Side-chain substitutions in a minibinder against a DUF2764 family protein

A phenylalanine in a loop between helices marked the binding site on the target, a DUF2764 family protein from Marinifilaceae. Around it lay aliphatic side chains and several arginines. All structures and binding outcomes described here were computed rather than measured.

Target sequence: MSTVYLTCSLPTLYYNQIAPISLAEFYEEAGAQLSERNFEKLKSTDLQDVNGRNVQARMNSFWDLERGLKADLAEVRKARKGGQTPNVHTLPKSFADKNPLEREKVLLKIQWDALGDLEFGETFSFTGVLVYKLKLQILERLDSFDVKKGRQVLASIVNPAKEKEIV

Starting sequence of the 75-residue binder: DEELFELIEEIFAQLVPIYPLIEEQGEEEGMTEEEIEEEVEDDYSSWAREQGLLTEEEAREIVKLILRIFRRLRR

In silico complex, binder last:
Amino acid sequence: MSTVYLTCSLPTLYYNQIAPISLAEFYEEAGAQLSERNFEKLKSTDLQDVNGRNVQARMNSFWDLERGLKADLAEVRKARKGGQTPNVHTLPKSFADKNPLEREKVLLKIQWDALGDLEFGETFSFTGVLVYKLKLQILERLDSFDVKKGRQVLASIVNPAKEKEIV
Amino acid sequence: DEELFELIEEIFAQLVPIYPLIEEQGEEEGMTEEEIEEEVEDDYSSWAREQGLLTEEEAREIVKLILRIFRRLRR
Repeated sequence: MSTVYLTCSLPTLYYNQIAPISLAEFYEEAGAQLSERNFEKLKSTDLQDVNGRNVQARMNSFWDLERGLKADLAEVRKARKGGQTPNVHTLPKSFADKNPLEREKVLLKIQWDALGDLEFGETFSFTGVLVYKLKLQILERLDSFDVKKGRQVLASIVNPAKEKEIV
Repeated sequence: DEELFELIEEIFAQLVPIYPLIEEQGEEEGMTEEEIEEEVEDDYSSWAREQGLLTEEEAREIVKLILRIFRRLRR
């Protein structure tokens, strides 16, 4: 079992580009290379579960960031209902002016940059594997924001019959 | 008028990928479906108003219509 072998075998991830492997492909390779204990720790690490077990002390700063983001999101919701300016600490001040899709992209970029800082000097460690999974989840979420499909759905409502292509 | 149609199309196109995420987040916080939909309506109405094409009341009515269509398609 080798964390170094795993990290050397994984393709590089780039922000806002289609990931070269799926989460399922990542799990298959990680399951083959990691100890059973480390693989369970990896599976229990999830971008959406800030209250889950922190299986690696080096990840504490990331989960602190996640909790701060969640708190700021709650403040934005509360302030909007009260007609007040939200008092946010982690999110940019202009965050509340954005639509929900743009707000989620802001969140994902903040998370990505924090993971990049955290992985410095951790390329071949188990922390690096945890960061890789979280980055992969970010890319999958970004890829799901395909507004072109939404436009296709709307077009099908307006013109449900097949269109002639013959001129 | 074409700018208005483009705004409407954009809101609908965004709802397709983002609404399931908003539902997941709202359910984690104990929100009802009605509360979740109201929040989406408020957010997109405010955003649409800021685009400079509509009054707040006009934006809210248009977003309500978009959400009605969107819900029908999800069924």

The binder's first helix ran across target Leu101, Phe145 and the stretch from Val147 to Ile157. Its second helix met target Asn99, Pro100 and nearby arginines, and its third reached Ile157. This sequence was the first working design, and only an improved variant could replace it.

The first variant was E10D+I69E. Binder Glu10 had formed a salt bridge with target Arg151, while Ile69 had grazed target Ile157. The variant was predicted to bind worse and was dropped. Asp10 kept the bridge and Glu69 remained marginal, so the contacts did not explain the decline.

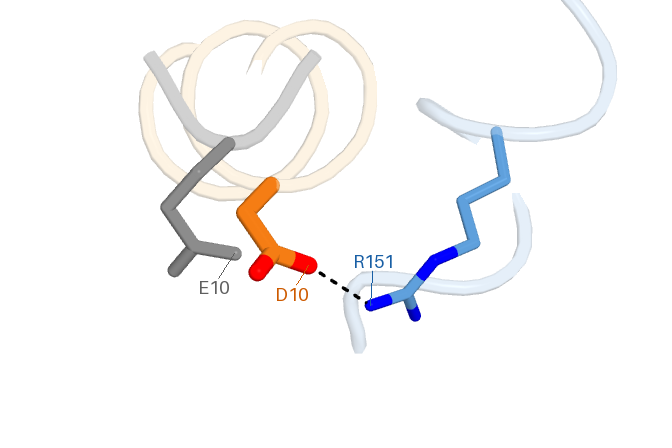
E10D beside target Arg151, with the old side chain in gray, the new one in orange and the target in blue. Only one of the repeated predictions is pictured each time, with dashes for its possible hydrogen bonds; only those that persist from model to model count as bonds in the text.

E9A shortened a first-helix glutamate that had rested against target Arg151 and Leu154. Modelled in complex, the variant seemed no different as a binder and was not kept. Ala9 scarcely reached either residue, but binder Glu6 gained a salt bridge to Arg151, which may have compensated.

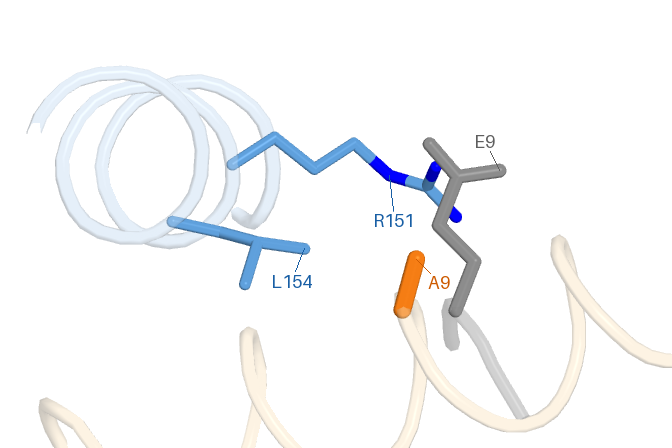
E9A with target Arg151 and Leu154.

P17T+W47Q replaced a first-helix proline lying on target Phe145 and a second-helix tryptophan lying on target Asn99. Predicted affinity sank below that of the working design, which was retained. Thr17 still met Phe145, and Gln47 hydrogen-bonded to Asn99. That bond may have been a poor exchange for a broad aromatic surface, although neither substitution was tested alone.

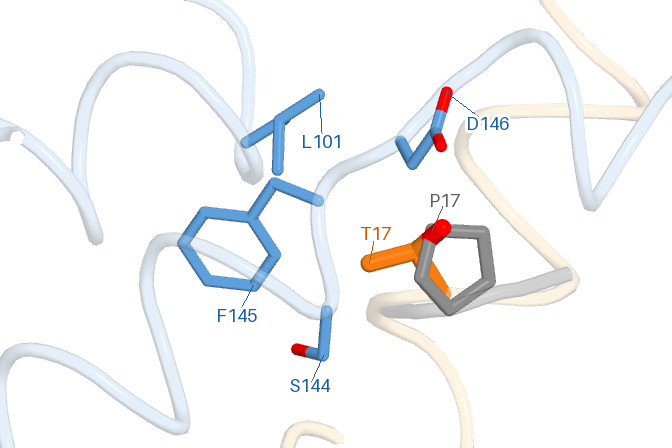
P17T with target Leu101, Ser144, Phe145 and Asp146.

L21Y enlarged a first-helix leucine that had contacted target Glu104 and Arg141. Next to the working design, the variant was predicted to bind equally well, and leucine stayed. Tyr21 kept these partners and added target Gln48, but the longer reach apparently brought little.

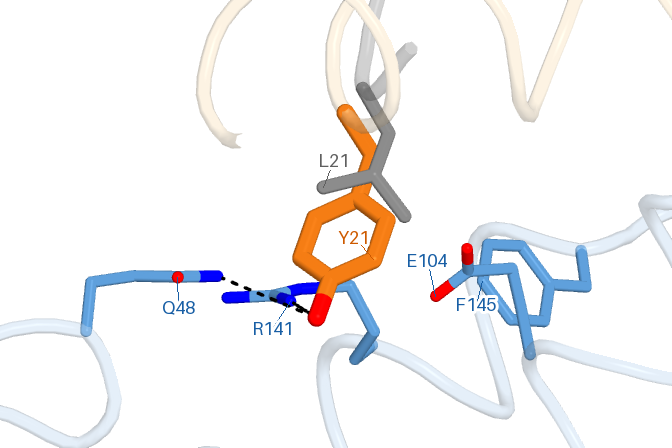
L21Y with target Gln48, Glu104, Arg141 and Phe145.

I22R+Y44F altered two binder residues near target Pro100, which Ile22 had brushed and Tyr44 had pressed against. The variant was expected to bind about as well and was set aside. Phe44 preserved the ring's contact with Pro100. Arg22 formed a salt bridge with target Glu104 but also approached target Arg103, so attraction and repulsion may have cancelled.

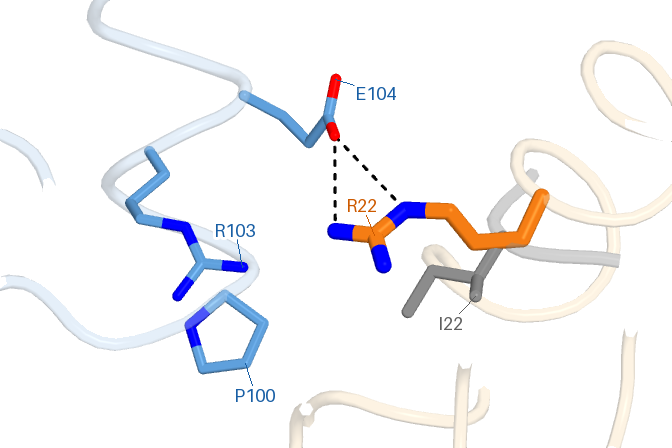
I22R with target Pro100, Arg103 and Glu104.

L73N put an amide in place of the third-helix leucine that had leaned on target Ile157. In the modelled complex it seemed a stronger binder, and it became the working design. Asn73 lay against the same isoleucine, leaving no evident reason for the gain.

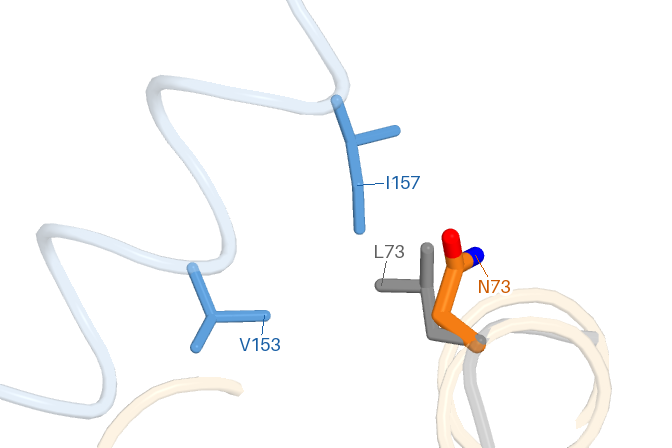
L73N with target Val153 and Ile157.

E29M removed the charge from a first-helix glutamate that had paired with target Arg77. Computed affinity stayed about level, and glutamate was retained. Met29 lay along the arginine instead, suggesting that nonpolar contact could stand in for this salt bridge.

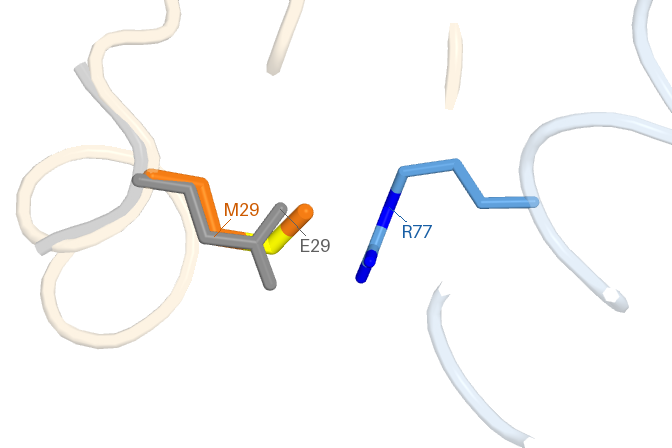
E29M with target Arg77.

P17I again replaced the binder proline that had sat on target Phe145. Compared with the working design, the variant was predicted to bind better and was carried forward. Ile17 covered target Asp146 and Val147 as well as Phe145, and binder Glu9 gained a salt bridge to target Arg151. The larger hydrophobic side chain probably fitted this loop more fully than proline or the earlier threonine had.

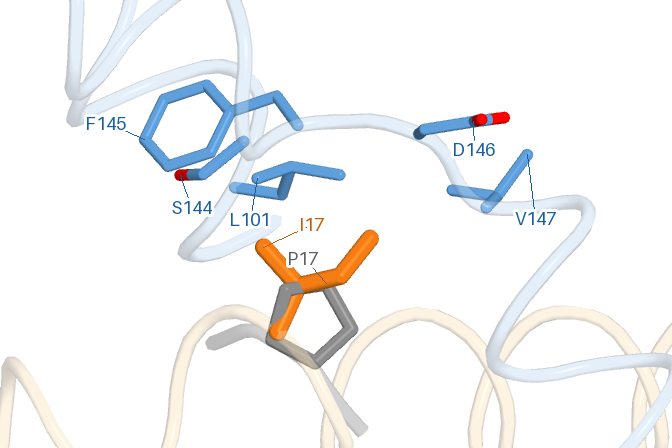
P17I with target Leu101, Ser144, Phe145, Asp146 and Val147.

E39D+Y44H changed the second helix, where Glu39 had bridged to target Arg77 and Tyr44 had covered target Asn99 and Pro100. The variant was predicted to bind far worse and was discarded. Asp39 paired with both Arg77 and target Arg80, whereas His44 kept only Pro100. In the first helix, Ala13, Ile18 and Leu21 lost contact with target Arg151, Phe145 and Glu104, respectively. Looser packing plausibly outweighed the added salt bridge, though neither substitution could be singled out.

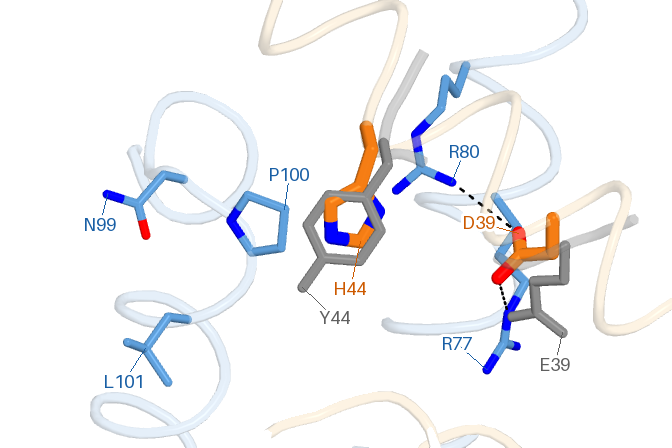
E39D+Y44H with target Arg77, Arg80, Asn99, Pro100 and Leu101.

E9R reversed the charge of the binder glutamate that now paired with target Arg151 and touched Leu154. As modelled, the variant seemed neither stronger nor weaker, and it was not adopted. Arg9 lay against both residues while binder Glu6 took over the salt bridge. As with E9A, this neighbor may have made Glu9 dispensable.

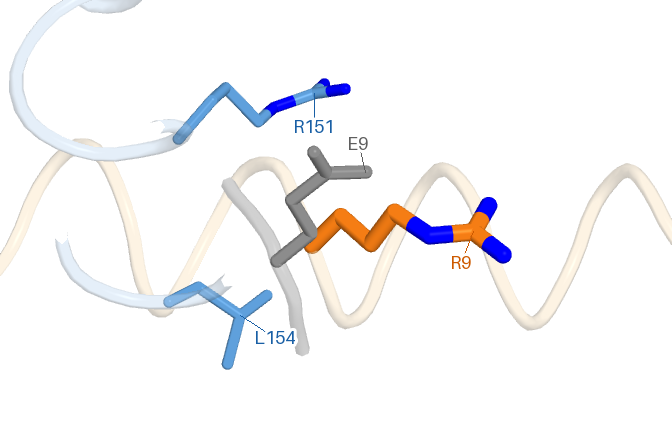
E9R with target Arg151 and Leu154.

I18F+Q25S changed the first helix, where Ile18 had nestled among target Leu101, Glu104 and Phe145, and Gln25 had met target Gln48. Predicted affinity fell far below that of the working design, and the variant was dropped. Phe18 added target Pro100, but Ser25 had no lasting partner, and binder Leu21 and Tyr44 parted from target Glu104 and Asn99, respectively. The bulky ring may have displaced its neighbors, although the loss of Gln25 could also have mattered.

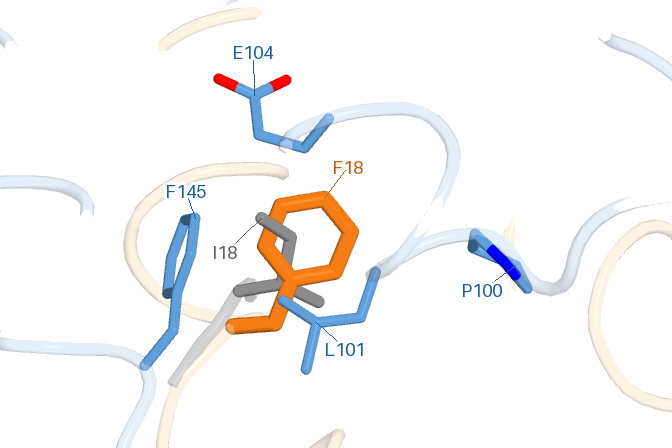
I18F with target Pro100, Leu101, Glu104 and Phe145.

I22L+E50Q replaced an isoleucine that had skimmed target Pro100 and a second-helix glutamate that had sat near target Asp97. Next to the working design, the variant was predicted to bind better, and both substitutions were kept. Leu22 and Gln50 touched those same residues only lightly. Binder Gln25 gained a hydrogen bond to target Glu104, and Glu39 moved its salt bridge from target Arg77 to Lys81. Relief of repulsion at Asp97 was a plausible cause, but could not be separated from the effect of Leu22.

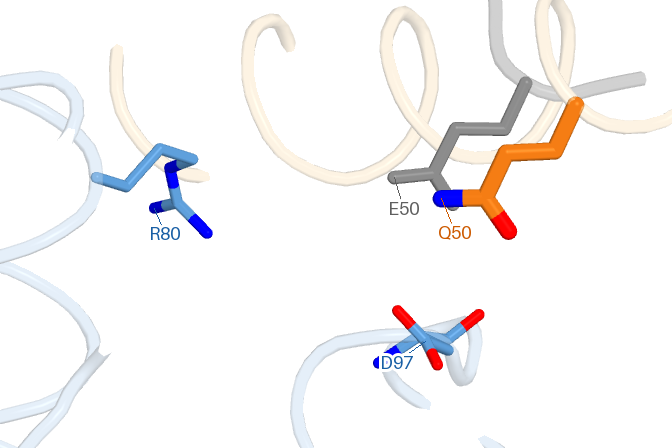
E50Q with target Arg80 and Asp97.

F12L+E29D shortened two first-helix residues: Phe12 had spanned target Leu154 and Ile157, and Glu29 had paired with target Arg77. The variant was expected to bind worse and was not kept. Leu12 reached only Leu154, and Asp29 merely grazed target Lys70 and Arg77, while binder Glu39 returned to pairing with Arg77. Because E29M had tolerated losing the bridge, reduced hydrophobic cover at position 12 seemed the likelier cause, though aspartate was not tested alone.

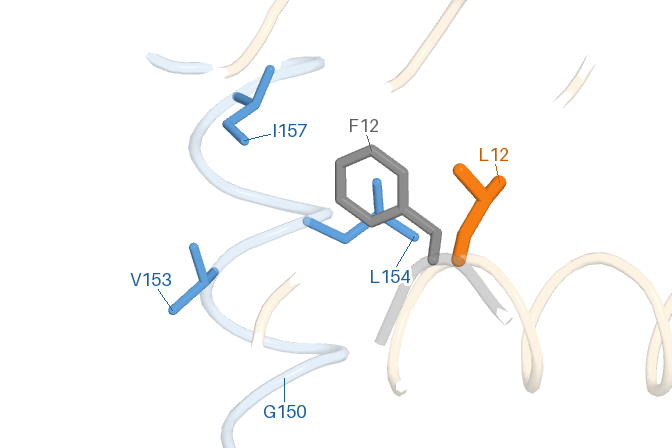
F12L with target Gly150, Val153, Leu154 and Ile157.

In E28D+N73F, binder Glu28 had bridged to target Lys70 while lying near the like-charged Asp49, and Asn73 had rested on target Ile157. The modelled variant seemed no different as a binder, so the working design stood. Asp28 left both charges behind and only brushed target Gln48, perhaps an even trade. Phe73 extended to target Val153 without an evident net benefit.

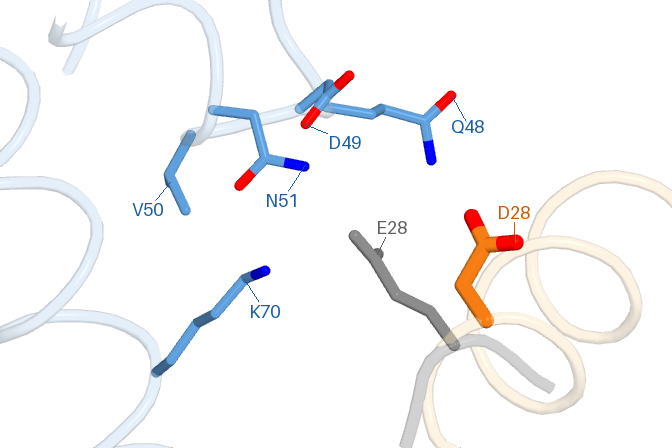
E28D with target Gln48, Asp49, Val50, Asn51 and Lys70.

E9A+D43S replaced binder Glu9, then resting on target Leu154, and second-helix Asp43, which had touched target Pro100 and bridged to Arg80 and Arg103. Predicted affinity rose above that of the working design, and the variant was adopted. Ala9 met target Arg151, which again paired with binder Glu6. Ser43 stayed on Pro100 and hydrogen-bonded to Arg103. E9A alone had been neutral in an earlier background, which pointed tentatively to Ser43, as a small hydroxyl group may be easier to bury than a carboxylate.

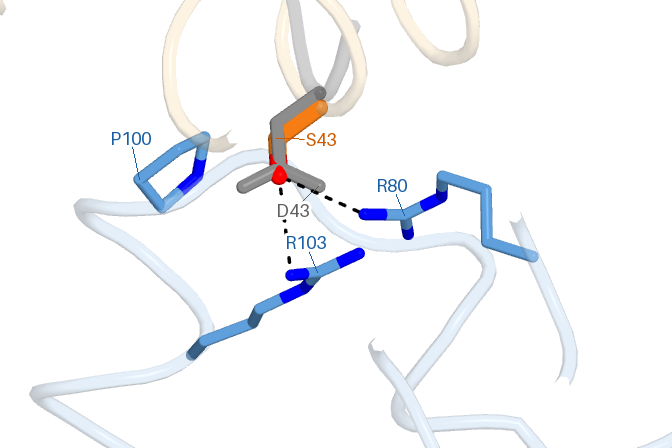
D43S with target Arg80, Pro100 and Arg103.

This variant was the best overall. It carried E9A+P17I+I22L+D43S+E50Q+L73N and was predicted to bind far better than the starting design, with a confidently modelled interface.

Final sequence: DEELFELIAEIFAQLVIIYPLLEEQGEEEGMTEEEIEEEVEDSYSSWARQQGLLTEEEAREIVKLILRIFRRNRR

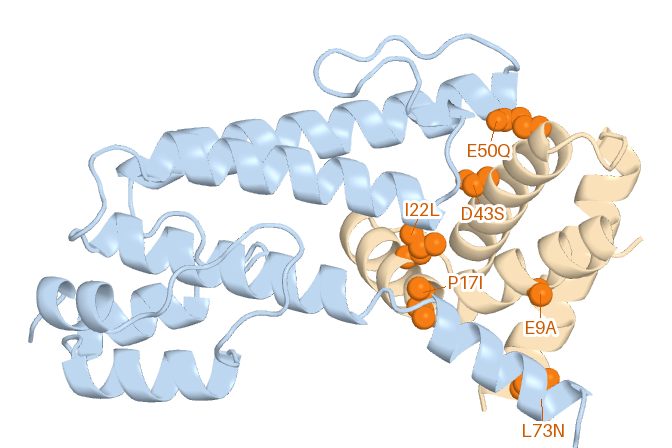
The final complex, with the target in pale blue, the binder in pale orange and the side chains that differ from the start as orange spheres.

Overall, the predictions favored a hydrophobic face on the binder's first helix, with Ile17, Ile18 and Leu21 around target Phe145, Ala13 and Val16 over target Gly150, and aromatic Phe12 across target Val153, Leu154 and Ile157. Glutamates at binder positions 6 and 10 paired with target Arg151, while position 9 accepted small, acidic or basic residues. On the second helix, the favored design placed aromatic Tyr44 and Trp47 by target Asn99, Glu39 against target Arg77 and Arg80, and neutral polar residues at 43 and 50, facing target Arg103 and Asp97. Asparagine was preferred to leucine at binder position 73.

The predictions disfavored variants with a bulky ring at binder position 18, smaller replacements for the aromatics at 12 or 47, histidine at 44, or aspartate at 10, 29 or 39. Each of those substitutions came with another, so the individual cautions remained provisional. Added salt bridges or hydrogen bonds did not reliably improve predicted binding, particularly where existing packing was lost.